# Fitting a minibinder to a CAT RNA binding domain-containing protein

The surface covered by the binder was a largely hydrophobic patch on a CAT RNA binding domain-containing protein from Corynebacterium, formed by helices and an adjoining loop. All structures and changes in binding described here were predictions of a computational model, not experimental observations.

Target sequence: MKIVRVLNNNVVLATRDDGGEVVLTGWGLGFGKKAGQPVDKSKVKQVFVPEHGRNVDNMGSLLASLDLDYVDLATNLVDGVAGALIPHPESATVIALADHIQMSIKGRA

Starting binder: SPKAAEMASPILFYRVAEKLVKKFLKAKRADDDDDDDDDDDDDEELKRRLLRAFVEFYLEQLARSQ

Co-folded model of the target and the binder:
Amino acid sequence: MKIVRVLNNNVVLATRDDGGEVVLTGWGLGFGKKAGQPVDKSKVKQVFVPEHGRNVDNMGSLLASLDLDYVDLATNLVDGVAGALIPHPESATVIALADHIQMSIKGRA
Amino acid sequence: SPKAAEMASPILFYRVAEKLVKKFLKAKRADDDDDDDDDDDDDEELKRRLLRAFVEFYLEQLARSQ
């Protein structure tokens, strides 16, 4: 995977070897990195794949605005109940839940 | 009955969600070693707020998928 754009120290846009674009999150994942450089896979915590018709840049901007603790909680909640209750647990579902939790707890400026 | 599993899903959902939220909060407390944070009532309040946010989100997803 190669970096397309660094959004912040913890969030990057990247291209997979097959040409698909994704958003990657992880502590320090973007620190000291630039576009075209390989991704440090040891720092990747999550991979978010855009759904059809979704802009990867928009998804990346949303993730960069979120507290990664809430993103992690949202991921665990979706993964923990996906087989029983939430069909097709997609990246948009996790991000929307993380945003909802963050708005409910911290509010939005 | 084949729909008994559907009726049990809300109970499983709540128990799984509560367990995950508790685990999340314990992980944050361990990071704040020996902290004089708010009392246990504040941890319970935060747990309730997180669970309420998740339940609200879940209900919204069900309404959209109908």

The binder had 66 residues, and every residue named below with a higher number belongs to the target. Binder helix 1 ran along one side of the patch, with F13 against target V81 and L85, V16 against G80 and V81, and L20 against N76 and L77. Further along, F24 met D69, Y70 and L73, and K28 formed a salt bridge with D69.

On binder helix 2, L46, R49 and L50 gathered around target I105, and the backbone of A53 hydrogen-bonded to H100. F54 touched L77, V81 and L97, F57 covered T93, A96, L97 and H100, and Y58 reached L85.

Each round edited the reference, meaning the best design up to that point, and was judged against it.

## Round 1: F13D/V16W/L20Y/F57M

With F13D/V16W/L20Y/F57M, predicted affinity was far lower. The variant could not be placed reliably on the target, so its contacts were unknown. A charge replaced the ring facing target V81 and L85, helix 1 gained bulk, and helix 2 lost an aromatic side chain. Any of these could have spoiled the fit.

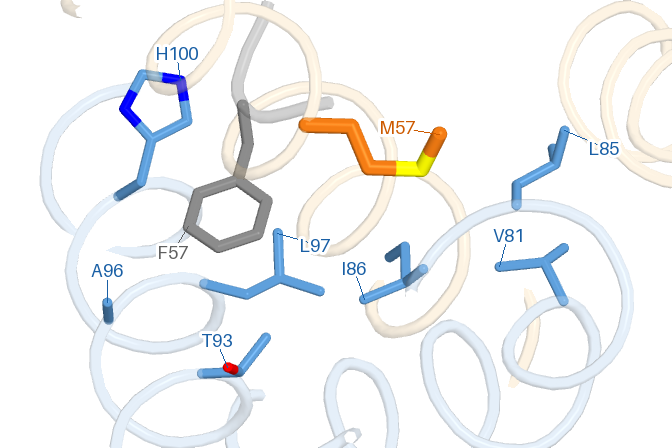
F57M overlaid on the earlier design's pose near target T93, A96, L97 and H100, with the old side chain gray, the new one orange and target residues blue. Dashes in these pictures mark polar contacts in a single prediction; the text goes by what most predictions agree on, which may be fewer bonds.

## Round 2: P10L/F24W/F54I/S65A

P10L/F24W/F54I/S65A improved the modelled interface and became the reference. W24 kept the contacts with target D69, Y70 and L73 and added a hydrogen bond to the D69 backbone, something a phenylalanine ring cannot donate. I54 held L77 and exchanged V81 and L97 for I101.

Positions 10 and 65 made no lasting target contact, although removing a proline may have steadied helix 1. Contacts from V16 to G80, L20 to N76 and A53 to I101 disappeared. No single edit could be credited.

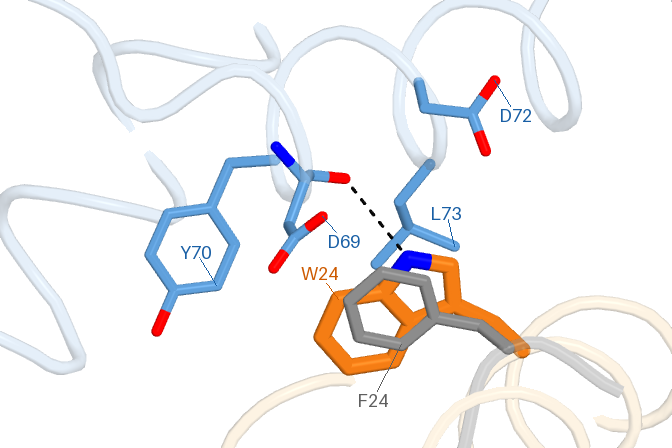
F24W beside target D69, Y70, D72 and L73.

## Round 3: V16I/L20N

V16I/L20N scored above the reference and replaced it. I16 still lay against target V81 and N20 against L77, while binder A17 now also reached L77. A longer side chain at 16 and a more compact one at 20 may have let helix 1 settle more closely, but the edits were not tested separately.

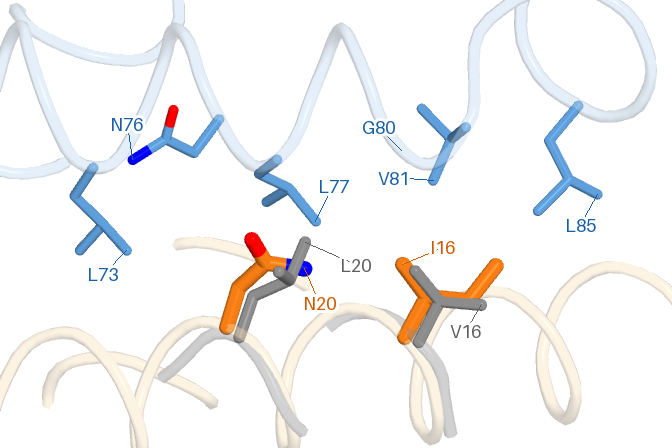
V16I and L20N along target N76, L77, G80 and V81.

## Round 4: L50A/F57Y

The modelled interface deteriorated sharply with L50A/F57Y. L50 had rested on target I105, whereas the short A50 only grazed I105 and L73. Y57 kept A96 and L97 but lost the packing against H100. New contacts from V21 to L73 and from A53 to H100 and I101 evidently did not compensate.

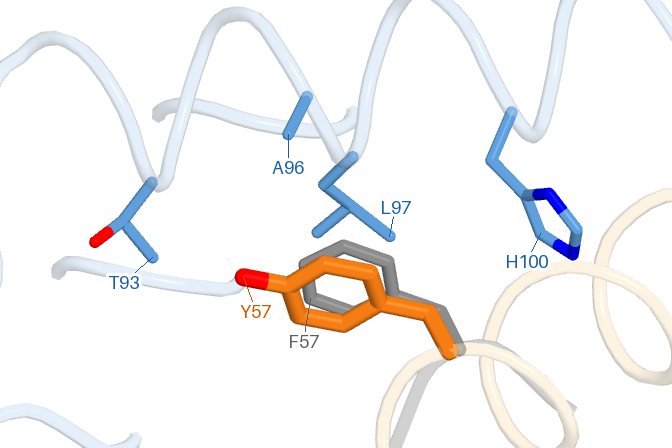
F57Y with target T93, A96, L97 and H100.

## Round 5: L12I/F13D/V21G/F57A

L12I/F13D/V21G/F57A scored far below the reference. No dependable binding mode emerged. The edits removed the rings facing target V81 and L85 on one side and A96, L97 and H100 on the other, which probably cost much nonpolar contact. Glycine may also have loosened helix 1.

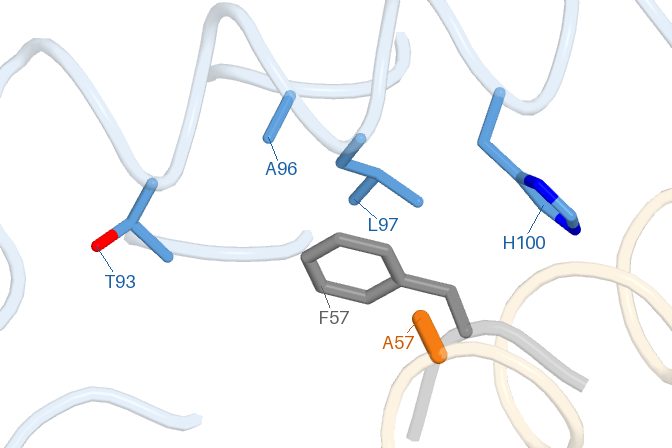
F57A overlaid on the earlier design's pose near target A96, L97 and H100.

## Round 6: L50R/A53H

Predicted affinity was much lower for L50R/A53H. The model left the binder's position uncertain. Arginine brought a charge to the site facing hydrophobic target I105. Histidine may have crowded position 53, where the binder backbone had come close enough to hydrogen-bond with H100.

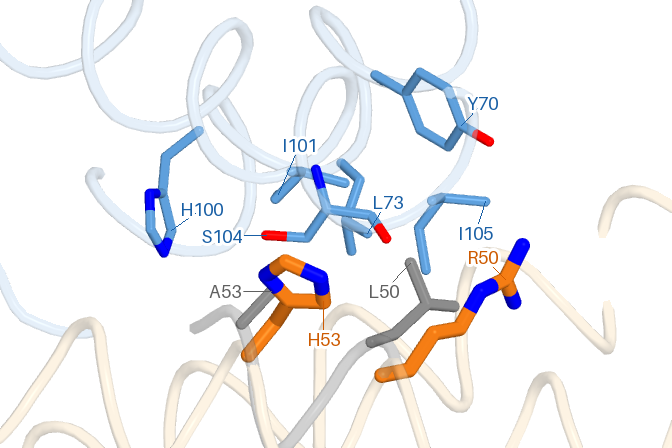
L50R and A53H overlaid on the earlier design's pose near target H100, I101 and I105.

## Round 7: F13M/I16N/R49M/L50M

F13M/I16N/R49M/L50M scored below the reference. M49 touched target I105 and R108 but lacked arginine's hydrogen bond to the I105 backbone, while M50 added I101. M13 kept L85 and traded V81 for A82, and N16 set a polar group against V81.

Elsewhere, L12 lost L85 and A17 lost L77, although F57 gained T93 and Y58 hydrogen-bonded to the L77 backbone. Poorer nonpolar packing along helix 1 and the missing arginine bond were both plausible costs.

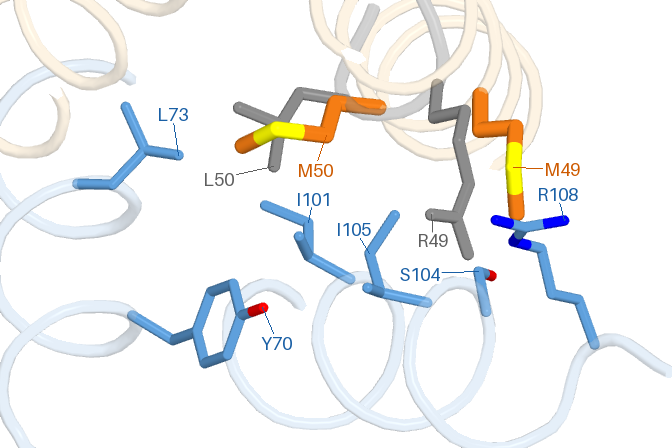
R49M and L50M near target I101, I105 and R108.

## Round 8: W24H/L50W

With W24H/L50W, the modelled interface deteriorated greatly. There was no trustworthy pose to inspect. Histidine offered less surface than tryptophan for covering target D69, Y70 and L73, while tryptophan may have been too large for leucine's place beside I105.

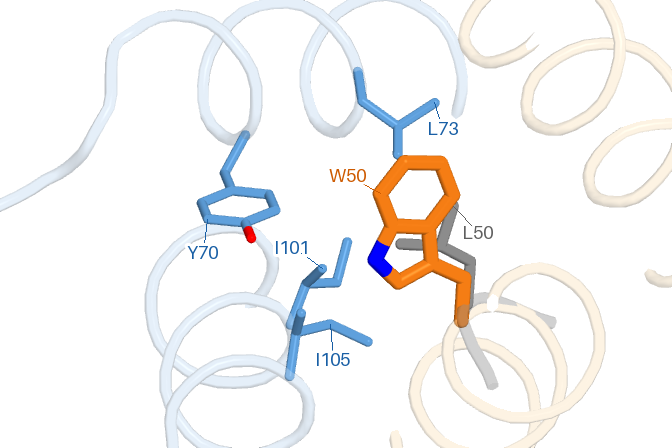
L50W near target Y70, L73, I101 and I105.

## Round 9: S9L/I16L/K28E/E56Y

S9L/I16L/K28E/E56Y gave far lower predicted affinity. The binder found no well-defined position. K28E was an obvious suspect, since it replaced the salt-bridge partner of target D69 with a like charge. However, the side chain on V81 also changed shape, and positions skimming L85 and H100 grew larger.

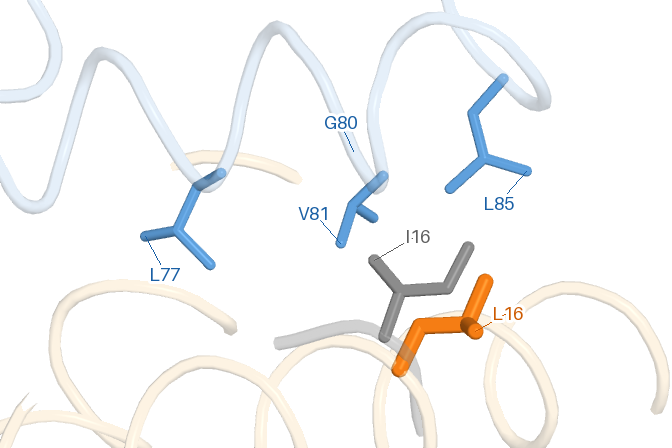
I16L near target L77, G80, V81 and L85.

## Round 10: L12M/R49K/A53D/F57E

The L12M/R49K/A53D/F57E variant scored well below the reference. Its placement was again unreliable. Acidic side chains replaced the alanine beside target H100 and the ring over A96 and L97, where burying charge would probably be costly. The milder edits facing L85 and I105 could not be judged separately.

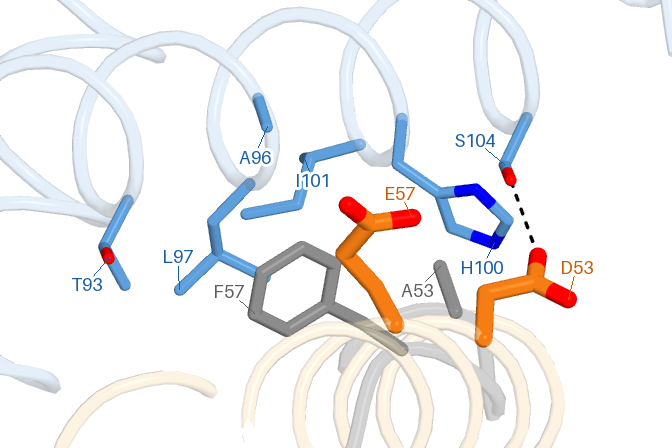
A53D and F57E near target A96, L97, H100 and I101.

## Round 11: S9K/F57W

Predicted affinity was higher with S9K/F57W, which became the reference. W57 kept target L97 and H100, gave up A96 and reached I86 and T93, so its larger ring spanned from helix to loop. K9 rested on L85, which serine had only brushed, presumably using the nonpolar stem of its side chain. Either edit, or both, could have supplied the gain.

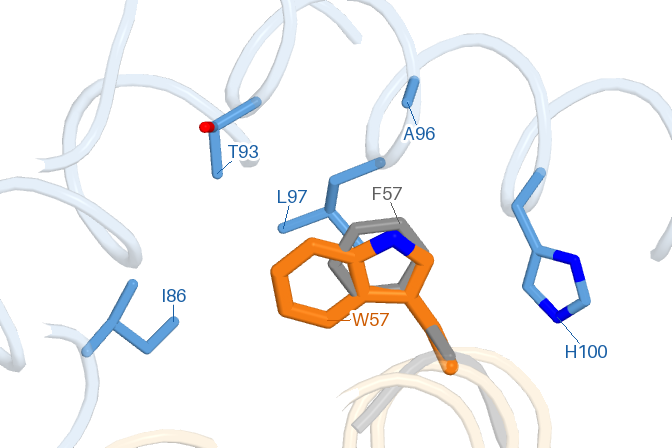
F57W among target I86, T93, A96, L97 and H100.

## Round 12: L50W/E56Y/W57I/Y58F

L50W/E56Y/W57I/Y58F made the modelled interface deteriorate severely. The complex could not be modelled with confidence. Isoleucine was unlikely to span target I86, T93, L97 and H100 as tryptophan had, and position 50 again carried a bulky ring. Positions 56 and 58 had made only marginal contacts.

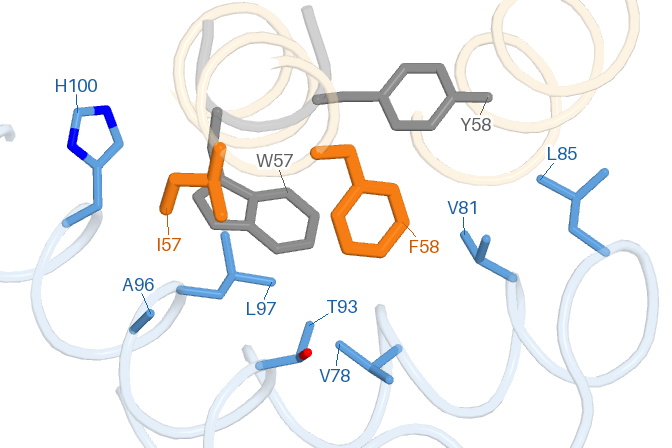
W57I and Y58F near target L85, T93, L97 and H100.

## Round 13: A5E/L12I/W24F/I54M

A5E/L12I/W24F/I54M scored about level with the reference, which was retained. F24 covered the same target residues as tryptophan without its hydrogen bond, suggesting that the bond was dispensable in this combination. M54 added L73 to L77 and I101, I12 kept L85, and position 5 stayed clear of the target.

Along helix 1, F13 gained L77 as A17 and N20 lost it, while I16 reached G80 and N20 reached N76.

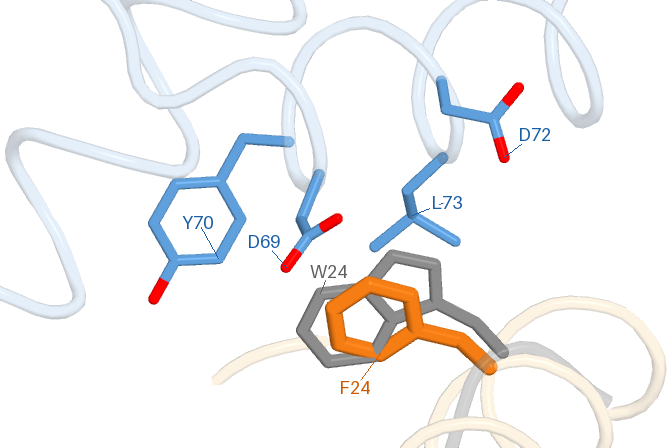
W24F beside target D69, Y70, D72 and L73.

## Round 14: I11E/L12I

Predicted affinity was essentially unchanged by I11E/L12I, and the reference stood. Position 11 had no stable target contact with either side chain, which probably explained its tolerance of charge. Isoleucine at 12 met target L85 as leucine had.

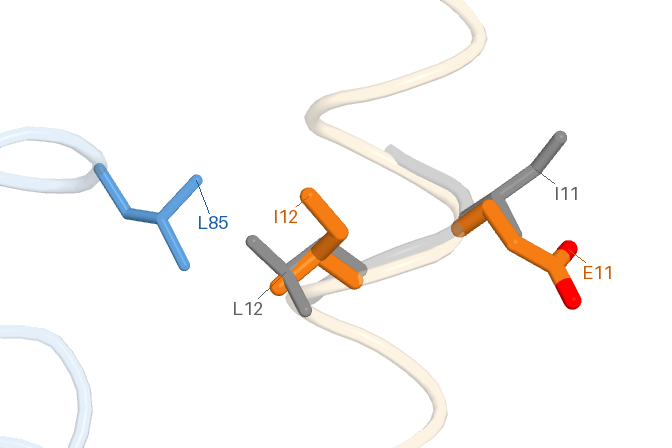
I11E and L12I near target L85.

## Round 15: D35T/D38E

D35T/D38E left the modelled interface about as good as before and was not carried forward. Both positions lay in the binder's acidic loop and made no persistent target contact. A new contact between I16 and target G80 brought no evident benefit.

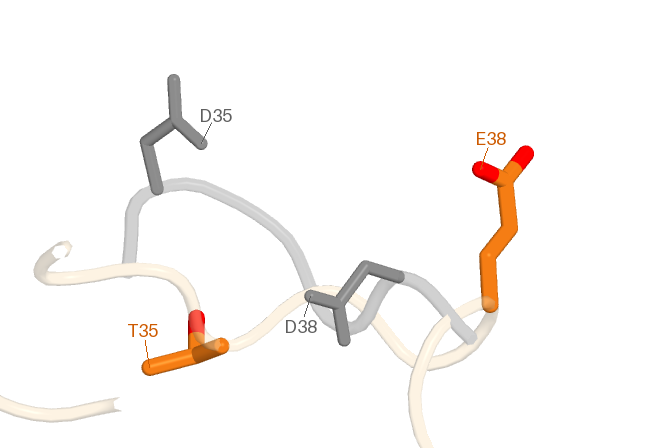
D35T and D38E, with the old binder overlaid on the new pose and no target residue near enough to be drawn.

## Round 16: L12G/A17I

L12G/A17I scored far below the reference. G12 no longer held target L85, and K9 lost that residue too, while I17 kept alanine's contact with L77. Glycine may have both stripped packing from the target loop and weakened helix 1, although crowding by I17 could not be excluded.

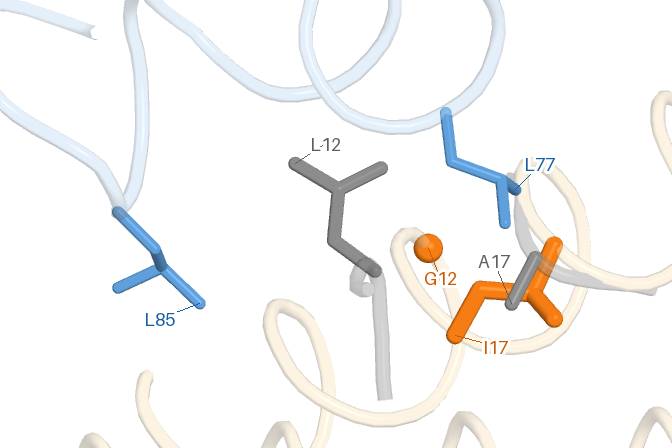
L12G and A17I with target L77 and L85.

## Round 17: N20L/W57Q

For N20L/W57Q, predicted affinity was much lower. Q57 retained target L97 and H100 but lost I86 and T93. L20 still touched L77, but A17 no longer did. A new contact from A53 to I101 and a hydrogen bond from E56 to H100 did not offset these losses. The missing ring was a likely cause, though restoring L20 may have contributed.

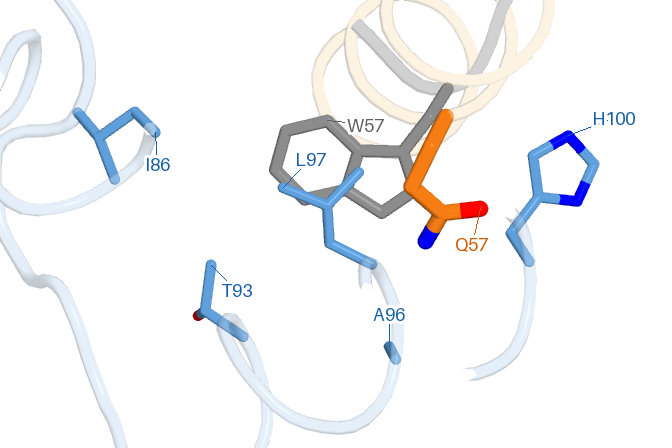
W57Q with target I86, T93, L97 and H100.

## Round 18: F13W/N20A/K28N/Y58H

The modelled interface deteriorated markedly with F13W/N20A/K28N/Y58H. N28 could not form lysine's salt bridge and scarcely reached target D69. H58 lost tyrosine's light contact with L85 and I86, W57 lost I86, and A17 lost L77. These losses apparently prevailed even though W13 added L85 to V81, A20 kept L77 and I16 gained G80.

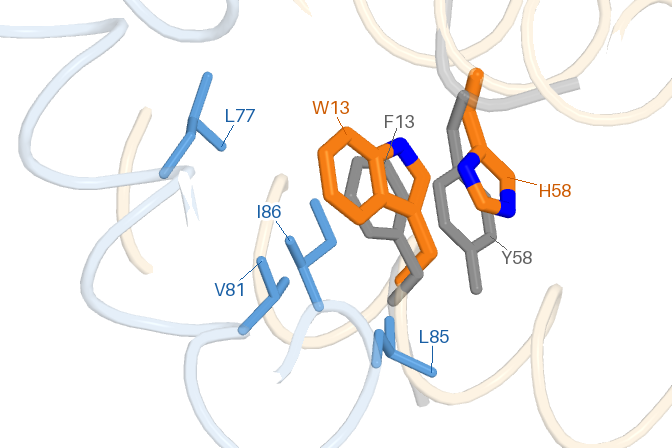
F13W and Y58H near target L77, V81, L85 and I86.

## Round 19: N20W/I54M

N20W/I54M scored about the same as the reference and was not adopted. W20 lay on target N76 instead of L77, and M54 again added L73. F13 picked up L77, I16 reached G80 and Y58 reached L85. The packing seemed to have been redistributed without net gain.

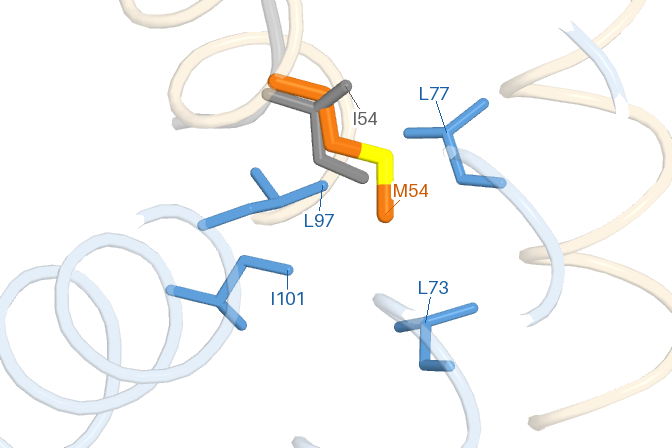
I54M among target L73, L77, L97 and I101.

## The final design

The best design overall came from round 11 and carried S9K/P10L/V16I/L20N/F24W/F54I/F57W/S65A. Its interface was modelled with confidence, and its predicted affinity was far higher than that of the starting binder.

Final binder: SPKAAEMAKLILFYRIAEKNVKKWLKAKRADDDDDDDDDDDDDEELKRRLLRAIVEWYLEQLARAQ

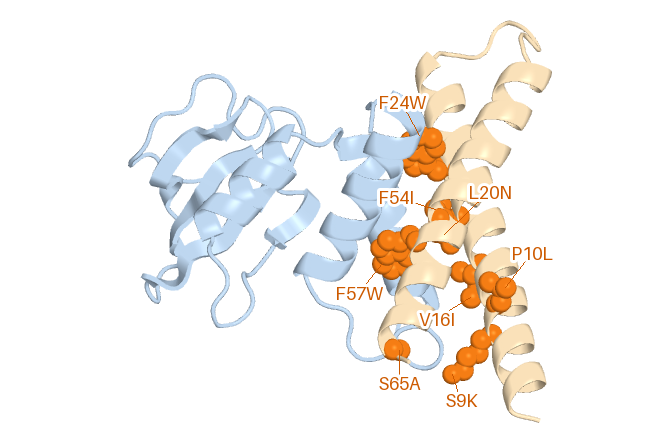
The final complex, with the target pale blue, the binder pale orange and side chains that differ from the start shown as orange spheres.

## What this target wants from a binder

The predictions favored two helices laid across the hydrophobic patch, with polar contacts at its rim. Because edits always came in groups, the preferences at single positions remain inferences.

On binder helix 2, the favored design placed tryptophan at 57 across target I86, T93, L97 and H100, and isoleucine at 54 on L77 and I101, where methionine also served. L46 and L50 covered I105, R49 hydrogen-bonded to the backbone of S104 and I105, and a small A53 sat beside H100.

On helix 1, the predictions favored K9 and leucine or isoleucine at 12 against target L85, F13 and I16 against V81, and A17 against L77. Position 20 accommodated asparagine or tryptophan. Tryptophan or phenylalanine at 24 covered Y70 and L73, and K28 paired with D69.

The variants predicted to bind more weakly suggested avoiding charge at 13, 50, 53 and 57, glycine at 12, replacement of L50, loss of the ring at 57, and removal of the K28 salt bridge. Edits at position 11 and in the binder's loop, which made no lasting target contact, brought little predicted change.